# Minibinder substitutions against nucleoid-associated protein HA039_15255

The target is nucleoid-associated protein HA039_15255 from Streptomyces liangshanensis.

Target sequence: MSQLLQQAQQMQAGLLAAQRELTELAIEGSAGGGAVRVTVDGALQLKHVFIAPEAADPNDTEHLARLILTATENARASARETATSALLPAIADTLTHGIRQHLDPRHPNAAQRPRPTPE

Starting binder: DDDENKELLEIAVDEASLLLRLARTLLAAADDDEDREEWRKIMRRAAATEKRAERADEDDIESIFKIFNEAKDLIEKVIEVLEKVEKKRR

In silico complex, binder last:
């Protein structure tokens, strides 16, 4: 039981570290020649929006809305590229350290008994 | 020890929730339909595992072990899909 708790805590730590790697990334996308810029993280959460005054025409708010949508999509596309080239290998490595070093492959029936194999 | 069992269940819920959030994020970042379906499968399993952990009795040691084995299998599946996605990039 104590070994299972330690294993569970290490699995949890690996998952938390993977989540942190995703949320610490900041990727910017832009539209309108830079008049609108949007920043997202690796979880695609919106972190910041910059709107230059010349993009905020009160007589044409639909144009501003289109610029925001375009900048957001550009930011998300860049985030996807960054994720596949650098972030996903790092997450896989983090999870591997948290899981495979501590998991016993000889626990096919561990759900039936609270008896981790000693080692 | 009943305190350890309660802590294990709390960790199991947290792990399943983290797996669900991670898979949702990776689904949103996915480039093709095959990868998106793999993440959806993982999301469904993680949600089911979370519900089982939330309903589990701390006195039912067999269920606690089964929940953690399911979580372990899901994490290994996440690693497999990540490695597959990396291979496609090359």
């Amino acid at each position: 039981m104590s070994q299972l708790l330690q294993q569970a805590q290490q699995m949890q730590a690996g998952l938390l570290a993977a989540q942190r790697e995703l949320t610490e990334l900041a990727i910017e996308g832009s539209a309108g020649g830079g008049a609108v810029r949007v920043t997202v993280d690796g979880a695609l959460q919106l972190k910041h929006v910059f709107i230059a005054p010349e993009a905020a025409d009160p007589n044409d708010t639909e144009h501003l809305a289109r610029l925001i949508l375009t900048a957001t999509e550009n930011a998300r596309a860049s985030a996807r590229e960054t994720a596949t080239s650098a972030l996903l290998p790092a997450i896989a490595d983090t999870l591997t350290h948290g899981i495979r070093q501590h998991l016993d492959p000889r626990h096919p029936n561990a759900a039936q008994r609270p008896r981790p194999t000693p080692e | 020890d009943d305190d350890e069992n309660k802590e294990l269940l709390e960790i199991a819920v947290d792990e399943a929730s983290l797996l669900l959030r991670l898979a949702r994020t990776l689904l949103a970042a996915a480039d093709d339909d095959e990868d998106r379906e793999e993440w959806r499968k993982i999301m469904r399993r993680a949600a089911a595992t979370e519900k089982r952990a939330e309903r589990a009795d701390e006195d039912d040691i067999e269920s606690i072990f089964k929940i953690f084995n399911e979580a372990k299998d899901l994490i290994e599946k996440v690693i497999e899909v990540l490695e597959k996605v990396e291979k496609k990039r090359r």

All structures and binding outcomes here are computed predictions, not measurements.

## p.Phe68Met + p.Ala71Trp + p.Ile79Phe

Predicted binding is greatly reduced by these third-helix substitutions, so the starting design remains the parent. Binder Met68 packs on target Leu4, where Phe68 met Ala8, and Trp71 only grazes target Met11, as alanine did. Phe79 keeps isoleucine's contacts with target Leu95 and Arg100 and adds Ala92. Elsewhere, binder Leu19 and Glu86 lose target Leu15 and Pro89, respectively. No one substitution can be blamed.

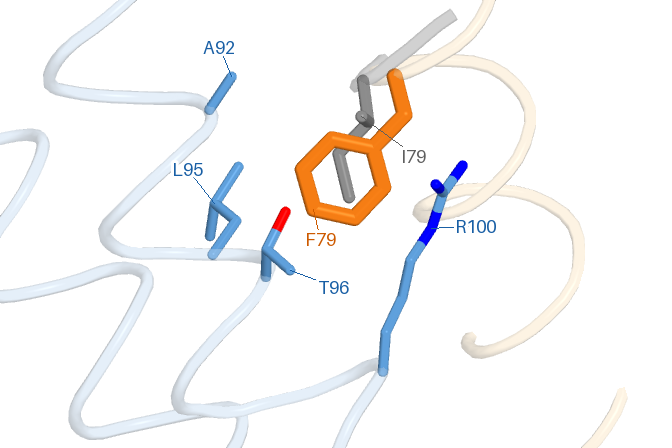
The p.Ile79Phe site with target Ala92, Leu95, Thr96 and Arg100, showing the old side chain in gray, the new in orange and target residues in blue. These views use one predicted model apiece and draw its polar contacts as dashes; some don't hold up in repeat predictions, and the text doesn't count them.

## p.Glu62Asp

This mutant leaves predicted binding essentially unchanged and is not kept. Neither acid at binder position 62, in the third helix, has a lasting target contact, so shortening the side chain probably costs nothing.

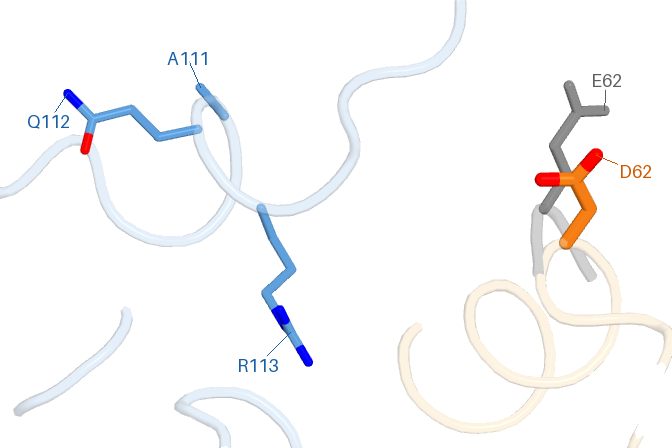
The p.Glu62Asp site with target Ala111, Gln112 and Arg113.

## p.Glu86Lys

Predicted binding stays about level, and the parent stands. Near the end of the binder's third helix, Lys86 gives up glutamate's packing on target Pro89, while binder Leu26 gains target Leu88. Charge at position 86 seems to matter little.

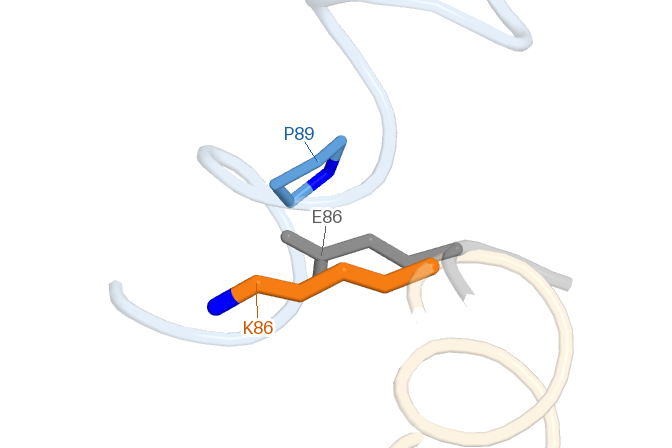
The p.Glu86Lys site with target Pro89.

## p.Ile75Glu

Predicted binding is reduced, and the mutant is dropped. Binder Glu75 touches the same target residues as isoleucine: Met11, Leu15 and Ile99. All are nonpolar, so the likely cost is a carboxylate partly withdrawn from water with no partner for its charge.

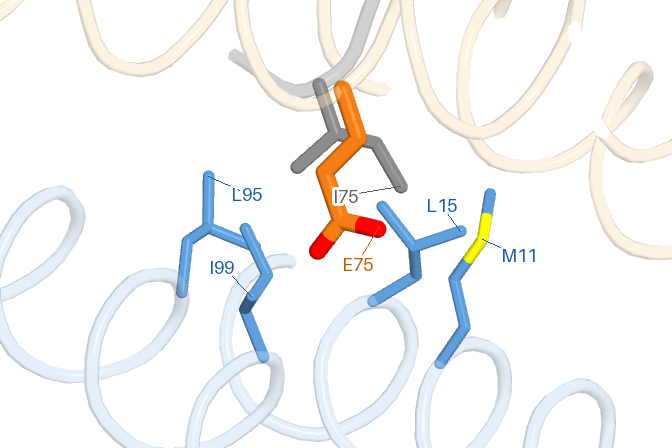
The p.Ile75Glu site with target Met11, Leu15, Leu95 and Ile99.

## p.Leu22Ala + p.Glu62Lys + p.Ile75Leu

The parent is retained, as this mutant has reduced predicted binding. Binder Leu75 keeps target Leu15 but trades Met11 and Ile99 for Leu95. In the binder's first helix, Ala22 loses leucine's light contacts, and Thr25 comes off target Leu22. Binder position 62 still has no steady partner. Poorer nonpolar packing is a plausible cause, arising at either 22 or 75.

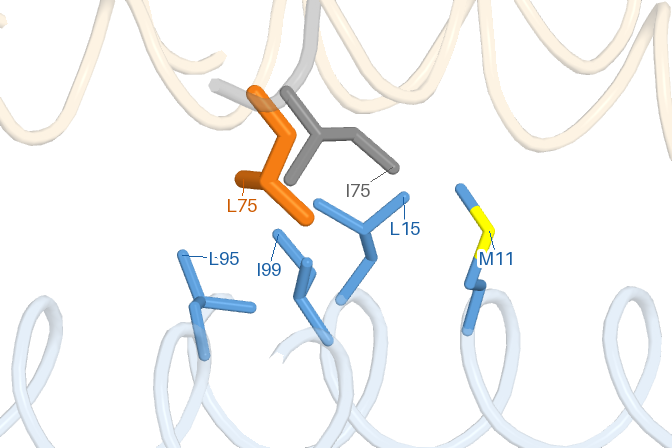
The p.Ile75Leu site with target Met11, Leu15, Leu95 and Ile99.

## p.Glu4Gln + p.Ala30Pro + p.Glu62Arg

Here predicted binding is sharply reduced, and nothing is carried forward. Binder Glu4 packed on target Met1 and hydrogen-bonded to Ser2, whereas Gln4 only brushes them. In the loop after the binder's first helix, Pro30 loses a faint contact with target Arg80, although neighboring Ala28 gains one. Binder Arg62 finds no partner, and binder Leu82 leaves target Ile91. The lost hydrogen bond or proline's backbone constraint could contribute, but the mutant cannot separate them.

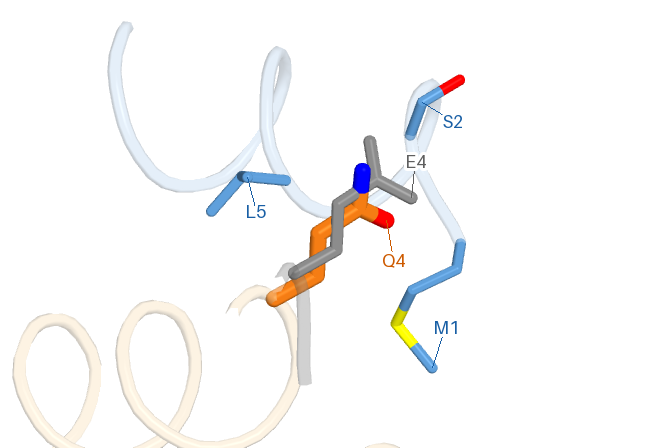
The p.Glu4Gln site with target Met1, Ser2 and Leu5.

## p.Leu8Trp

This substitution greatly reduces predicted binding and is discarded. Leu8, in the binder's first helix, fits against target Met1, Leu4 and Leu5. With tryptophan, the binder cannot be placed reliably, which suggests that the indole is too bulky for this patch.

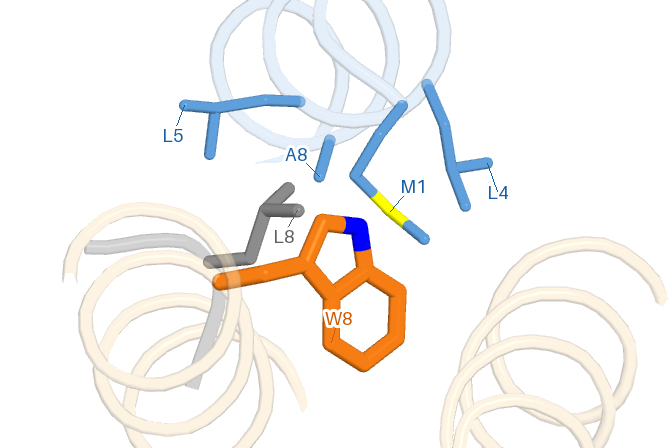
The p.Leu8Trp site with target Met1, Leu4, Leu5 and Ala8.

## p.Ile11Thr + p.Glu62Thr + p.Lys72Phe

Predicted binding is much reduced, leaving the parent in place. Binder Ile11 packed on target Ala8 and Gln12, and binder Lys72 on target Leu103, while position 62 had no steady contact. The mutant's placement is too uncertain for new contacts to explain the loss.

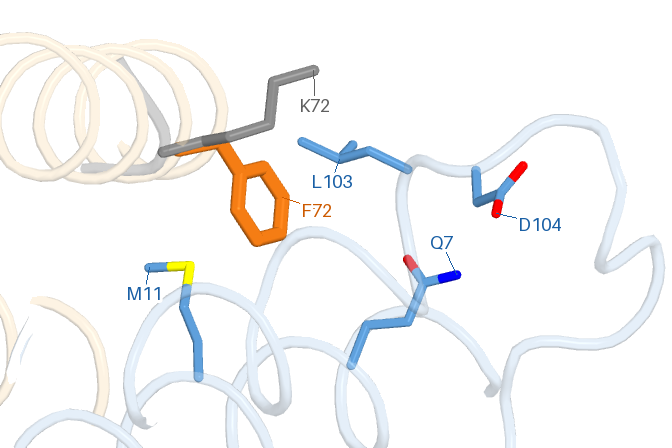
The p.Lys72Phe site with target Gln7, Met11, Leu103 and Asp104.

## p.Ile79Tyr

Predicted binding is improved, and this mutant becomes the parent. Binder Ile79 touched target Leu95 and Arg100; tyrosine instead lies across Leu88, Ile91, Ala92 and Leu95, a nonpolar helical face that plausibly suits a broad ring.

The binder also shifts. Its Leu22 and Leu26 reach target Leu87, and its Ala29 forms a backbone hydrogen bond to target Arg80, while packing on target Met1, Leu22 and Ile91 is lost at binder positions 4, 25 and 82, respectively. Phe79 appeared only alongside other substitutions, so the role of the hydroxyl is unresolved.

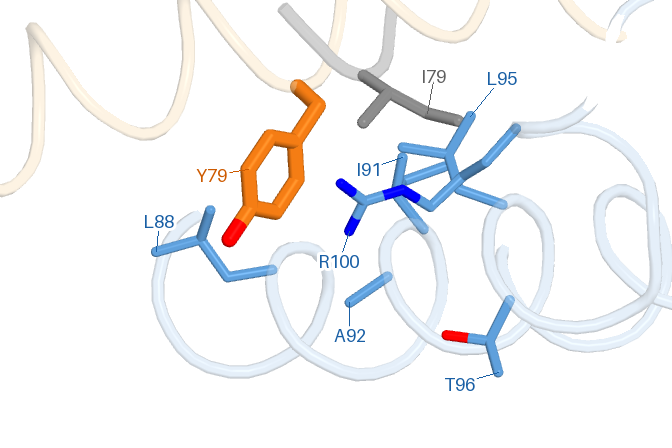
The p.Ile79Tyr site with target Leu88, Ile91, Ala92, Leu95, Thr96 and Arg100.

## p.Glu4Gln + p.Glu7Ser + p.Asp73Glu

Against the Tyr79 parent, predicted binding is reduced, so the mutant is set aside. Binder Glu4 and Glu7 hydrogen-bonded to target Ser2 and Gln9, respectively, and both packed on Leu5. Their replacements keep none of this, and binder position 73 has no steady contact either way. A looser hold at the start of the first helix is the likeliest explanation.

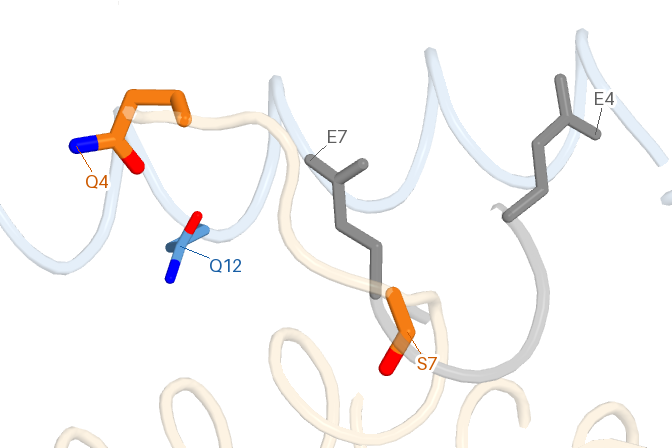
The p.Glu4Gln and p.Glu7Ser sites with target Gln12, the old binder overlaid on the new pose.

## p.Ala29Leu + p.Arg44Glu + p.Glu86His

Together these give improved predicted binding and a new parent. At the end of the binder's first helix, Leu29 keeps alanine's packing and backbone hydrogen bond with target Arg80 and extends to target Leu44 and Ala79. Binder Glu44, in the second helix, makes no steady contact, and binder His86 packs on target Thr84 and Leu88 as glutamate did. Leucine's added nonpolar surface may explain the gain, though it is not tested alone.

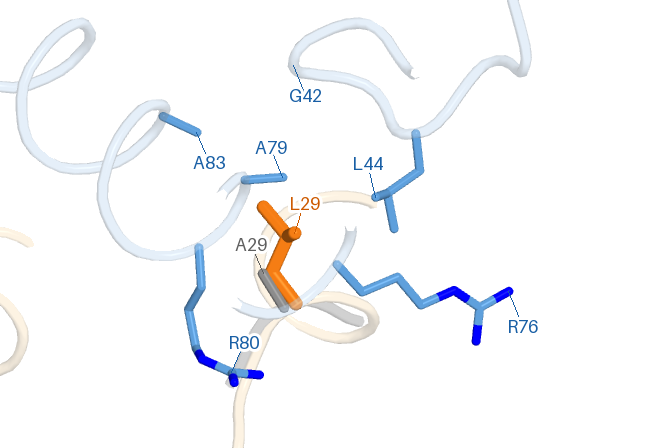
The p.Ala29Leu site with target Gly42, Leu44, Arg76, Ala79, Arg80 and Ala83.

## p.Ala12Gln + p.Glu15Asn + p.Arg21Phe

Predicted binding is improved, and all three first-helix substitutions enter the parent. Binder Asn15 keeps glutamate's packing on target Met11, Gln12 and Leu15 and its hydrogen bond to the Gln12 backbone, adding another to the Ala8 backbone. Binder Phe21 packs on target Gln19 and Ala43, where arginine only skimmed Gln19. The binder's own Gln12 has no steady partner.

Binder Leu18 and Leu22 also gain target Gln19 and Ala18, respectively, and binder Ala30 forms a backbone hydrogen bond to target Arg76. A neutral amide in partly nonpolar surroundings and a well-seated ring could both help.

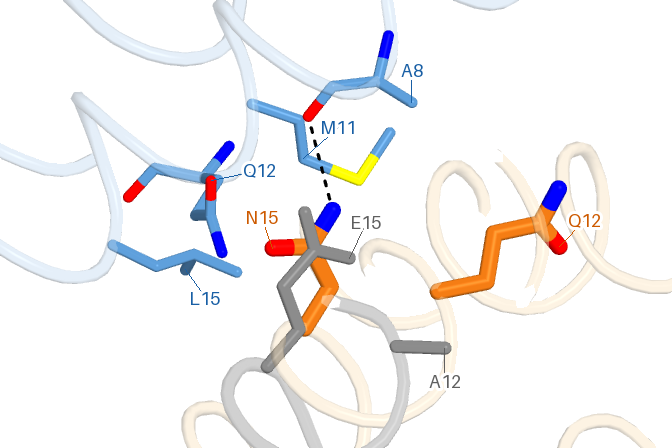
The p.Glu15Asn and p.Ala12Gln sites with target Ala8, Met11, Gln12 and Leu15.

## p.Asn5His + p.Glu7Asn + p.Ile11Gln

There is no clear change in predicted binding, and the parent stays. Binder His5 packs on target Met1, which asparagine hardly reached. Binder Asn7 keeps target Leu5 but loses the hydrogen bond to Gln9. Binder Gln11 keeps target Gln9 and exchanges packing on Ala8 and Gln12 for a hydrogen bond to Gln12. Gains and losses may cancel.

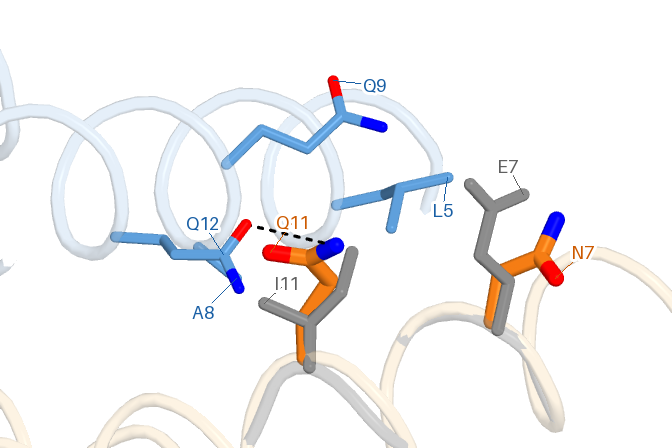
The p.Ile11Gln and p.Glu7Asn sites with target Leu5, Ala8, Gln9 and Gln12.

## p.Leu18Thr

Predicted binding is effectively unchanged, so leucine is retained. The shorter binder Thr18 loses target Leu16 but still packs on Leu15 and Gln19. Elsewhere, binder Leu82 regains target Ile91 and binder Arg89 forms a salt bridge with target Glu81. The Leu16 contact appears dispensable, or is compensated.

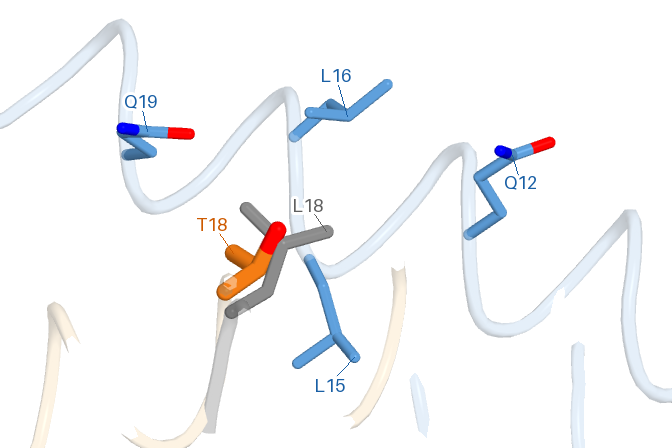
The p.Leu18Thr site with target Gln12, Leu15, Leu16 and Gln19.

## p.Ala28Asp + p.Phe65Glu + p.Glu83Gln

This mutant is about equal to the parent in predicted binding and is not adopted. Binder Asp28 keeps the backbone hydrogen bond to target Arg76, and binder position 83 still only grazes target Leu88. Binder Glu65 largely gives up phenylalanine's packing on target Leu4. Target Arg76 loses its bond with binder Ala30 but also the nearby like charge of binder Arg36, so these effects may offset each other.

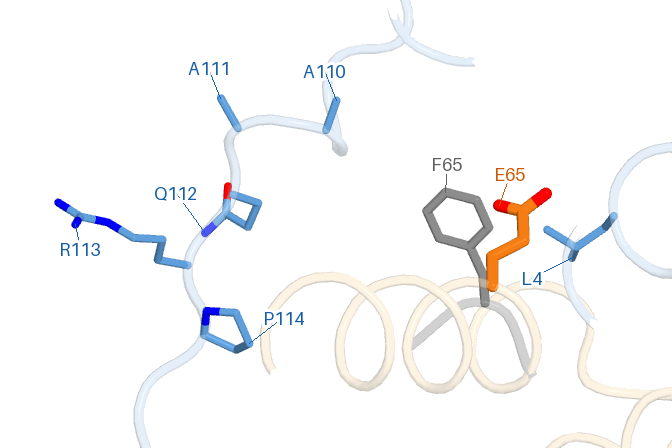
The p.Phe65Glu site with target Leu4, Ala110, Ala111, Gln112, Arg113 and Pro114.

## p.Asp14Val + p.Glu76Asp + p.Leu82Phe

Predicted binding is reduced, and the parent is kept. Binder Val14 touches target Gln12 but cannot make aspartate's hydrogen bond, and binder Asp76 loses a marginal contact with target Leu95. Binder Phe82 keeps target Leu88 while moving from Thr84 and Leu87 to Ile91 and Ala92. The binder's first helix also loses packing on target Ala18, Gln19 and Leu87. The missing bond or a poorly fitting ring could be responsible.

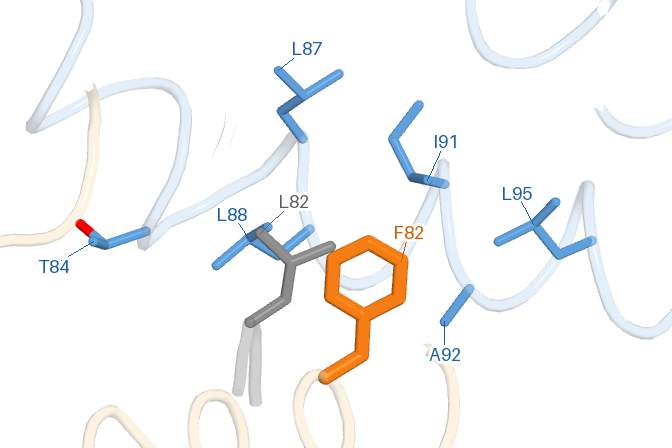
The p.Leu82Phe site with target Thr84, Leu87, Leu88, Ile91, Ala92 and Leu95.

## p.Asn15Tyr + p.Leu22Gln + p.Asp31Lys

With reduced predicted binding, this mutant does not replace the parent. Binder Tyr15 packs on target Ala8, Met11 and Gln12 but forfeits asparagine's hydrogen bonds and its Leu15 contact. Binder Gln22 swaps packing on target Ala18 for hydrogen bonds to Gln19 and the Leu15 backbone. In the binder's loop, Lys31 removes aspartate's salt bridge and puts a positive charge beside target Arg80. Any of these could contribute.

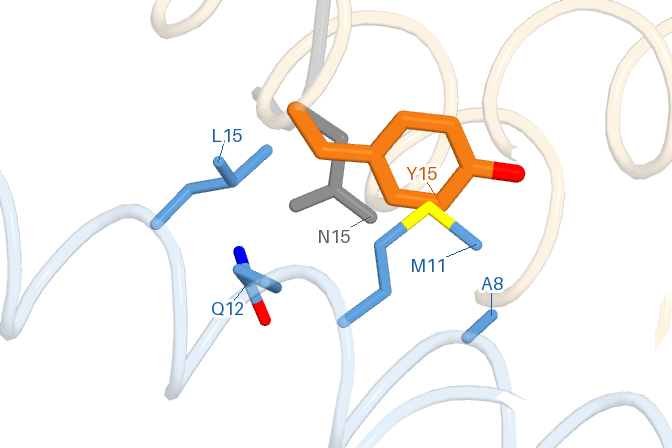
The p.Asn15Tyr site with target Ala8, Met11, Gln12 and Leu15.

## What this target wants from a binder

The best design carries p.Ala12Gln + p.Glu15Asn + p.Arg21Phe + p.Ala29Leu + p.Arg44Glu + p.Ile79Tyr + p.Glu86His. Its predicted binding is greatly improved over the start, and its interface is modelled with confidence.

Best design: DDDENKELLEIQVDNASLLLFLARTLLALADDDEDREEWRKIMERAAATEKRAERADEDDIESIFKIFNEAKDLIEKVYEVLEKVHKKRR

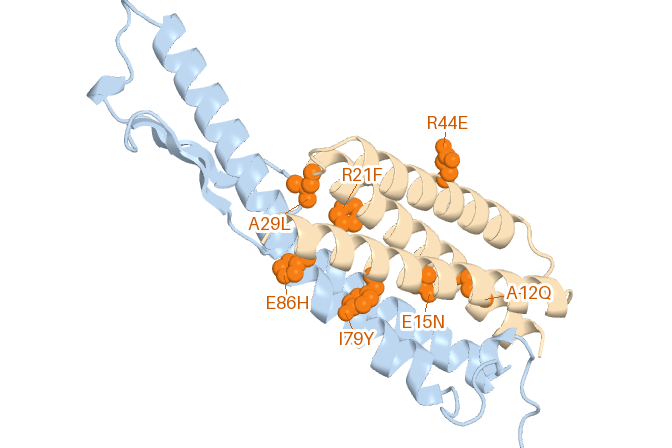
The whole final complex, with the target pale blue, the binder pale orange and side chains that differ from the start as orange spheres.

The predictions favor nonpolar side chains fitted to the target's helices by the binder's first and third helices. Single substitutions give the firmest support: binder Leu8 on target Leu4 and Leu5, binder Ile75 on target Met11 and Leu15, and binder Tyr79 across target Leu88 to Leu95. Combined mutants suggest a ring at binder position 21 and leucine at 29 and 82.

Favored polar residues, also judged from combinations, have specific partners: binder Glu4 with target Ser2, Asp14 with target Gln12, Asn15 with the target's Ala8 and Gln12 backbone, and Asp31 with target Arg80. Binder positions 18 and 86 tolerate some variation.

The predictions disfavor tryptophan at binder position 8 and an acid at 75. Less certainly, they argue against stripping the hydrogen bonds from the binder's first helix, placing proline in the loop after it, or setting a positive charge against target Arg80.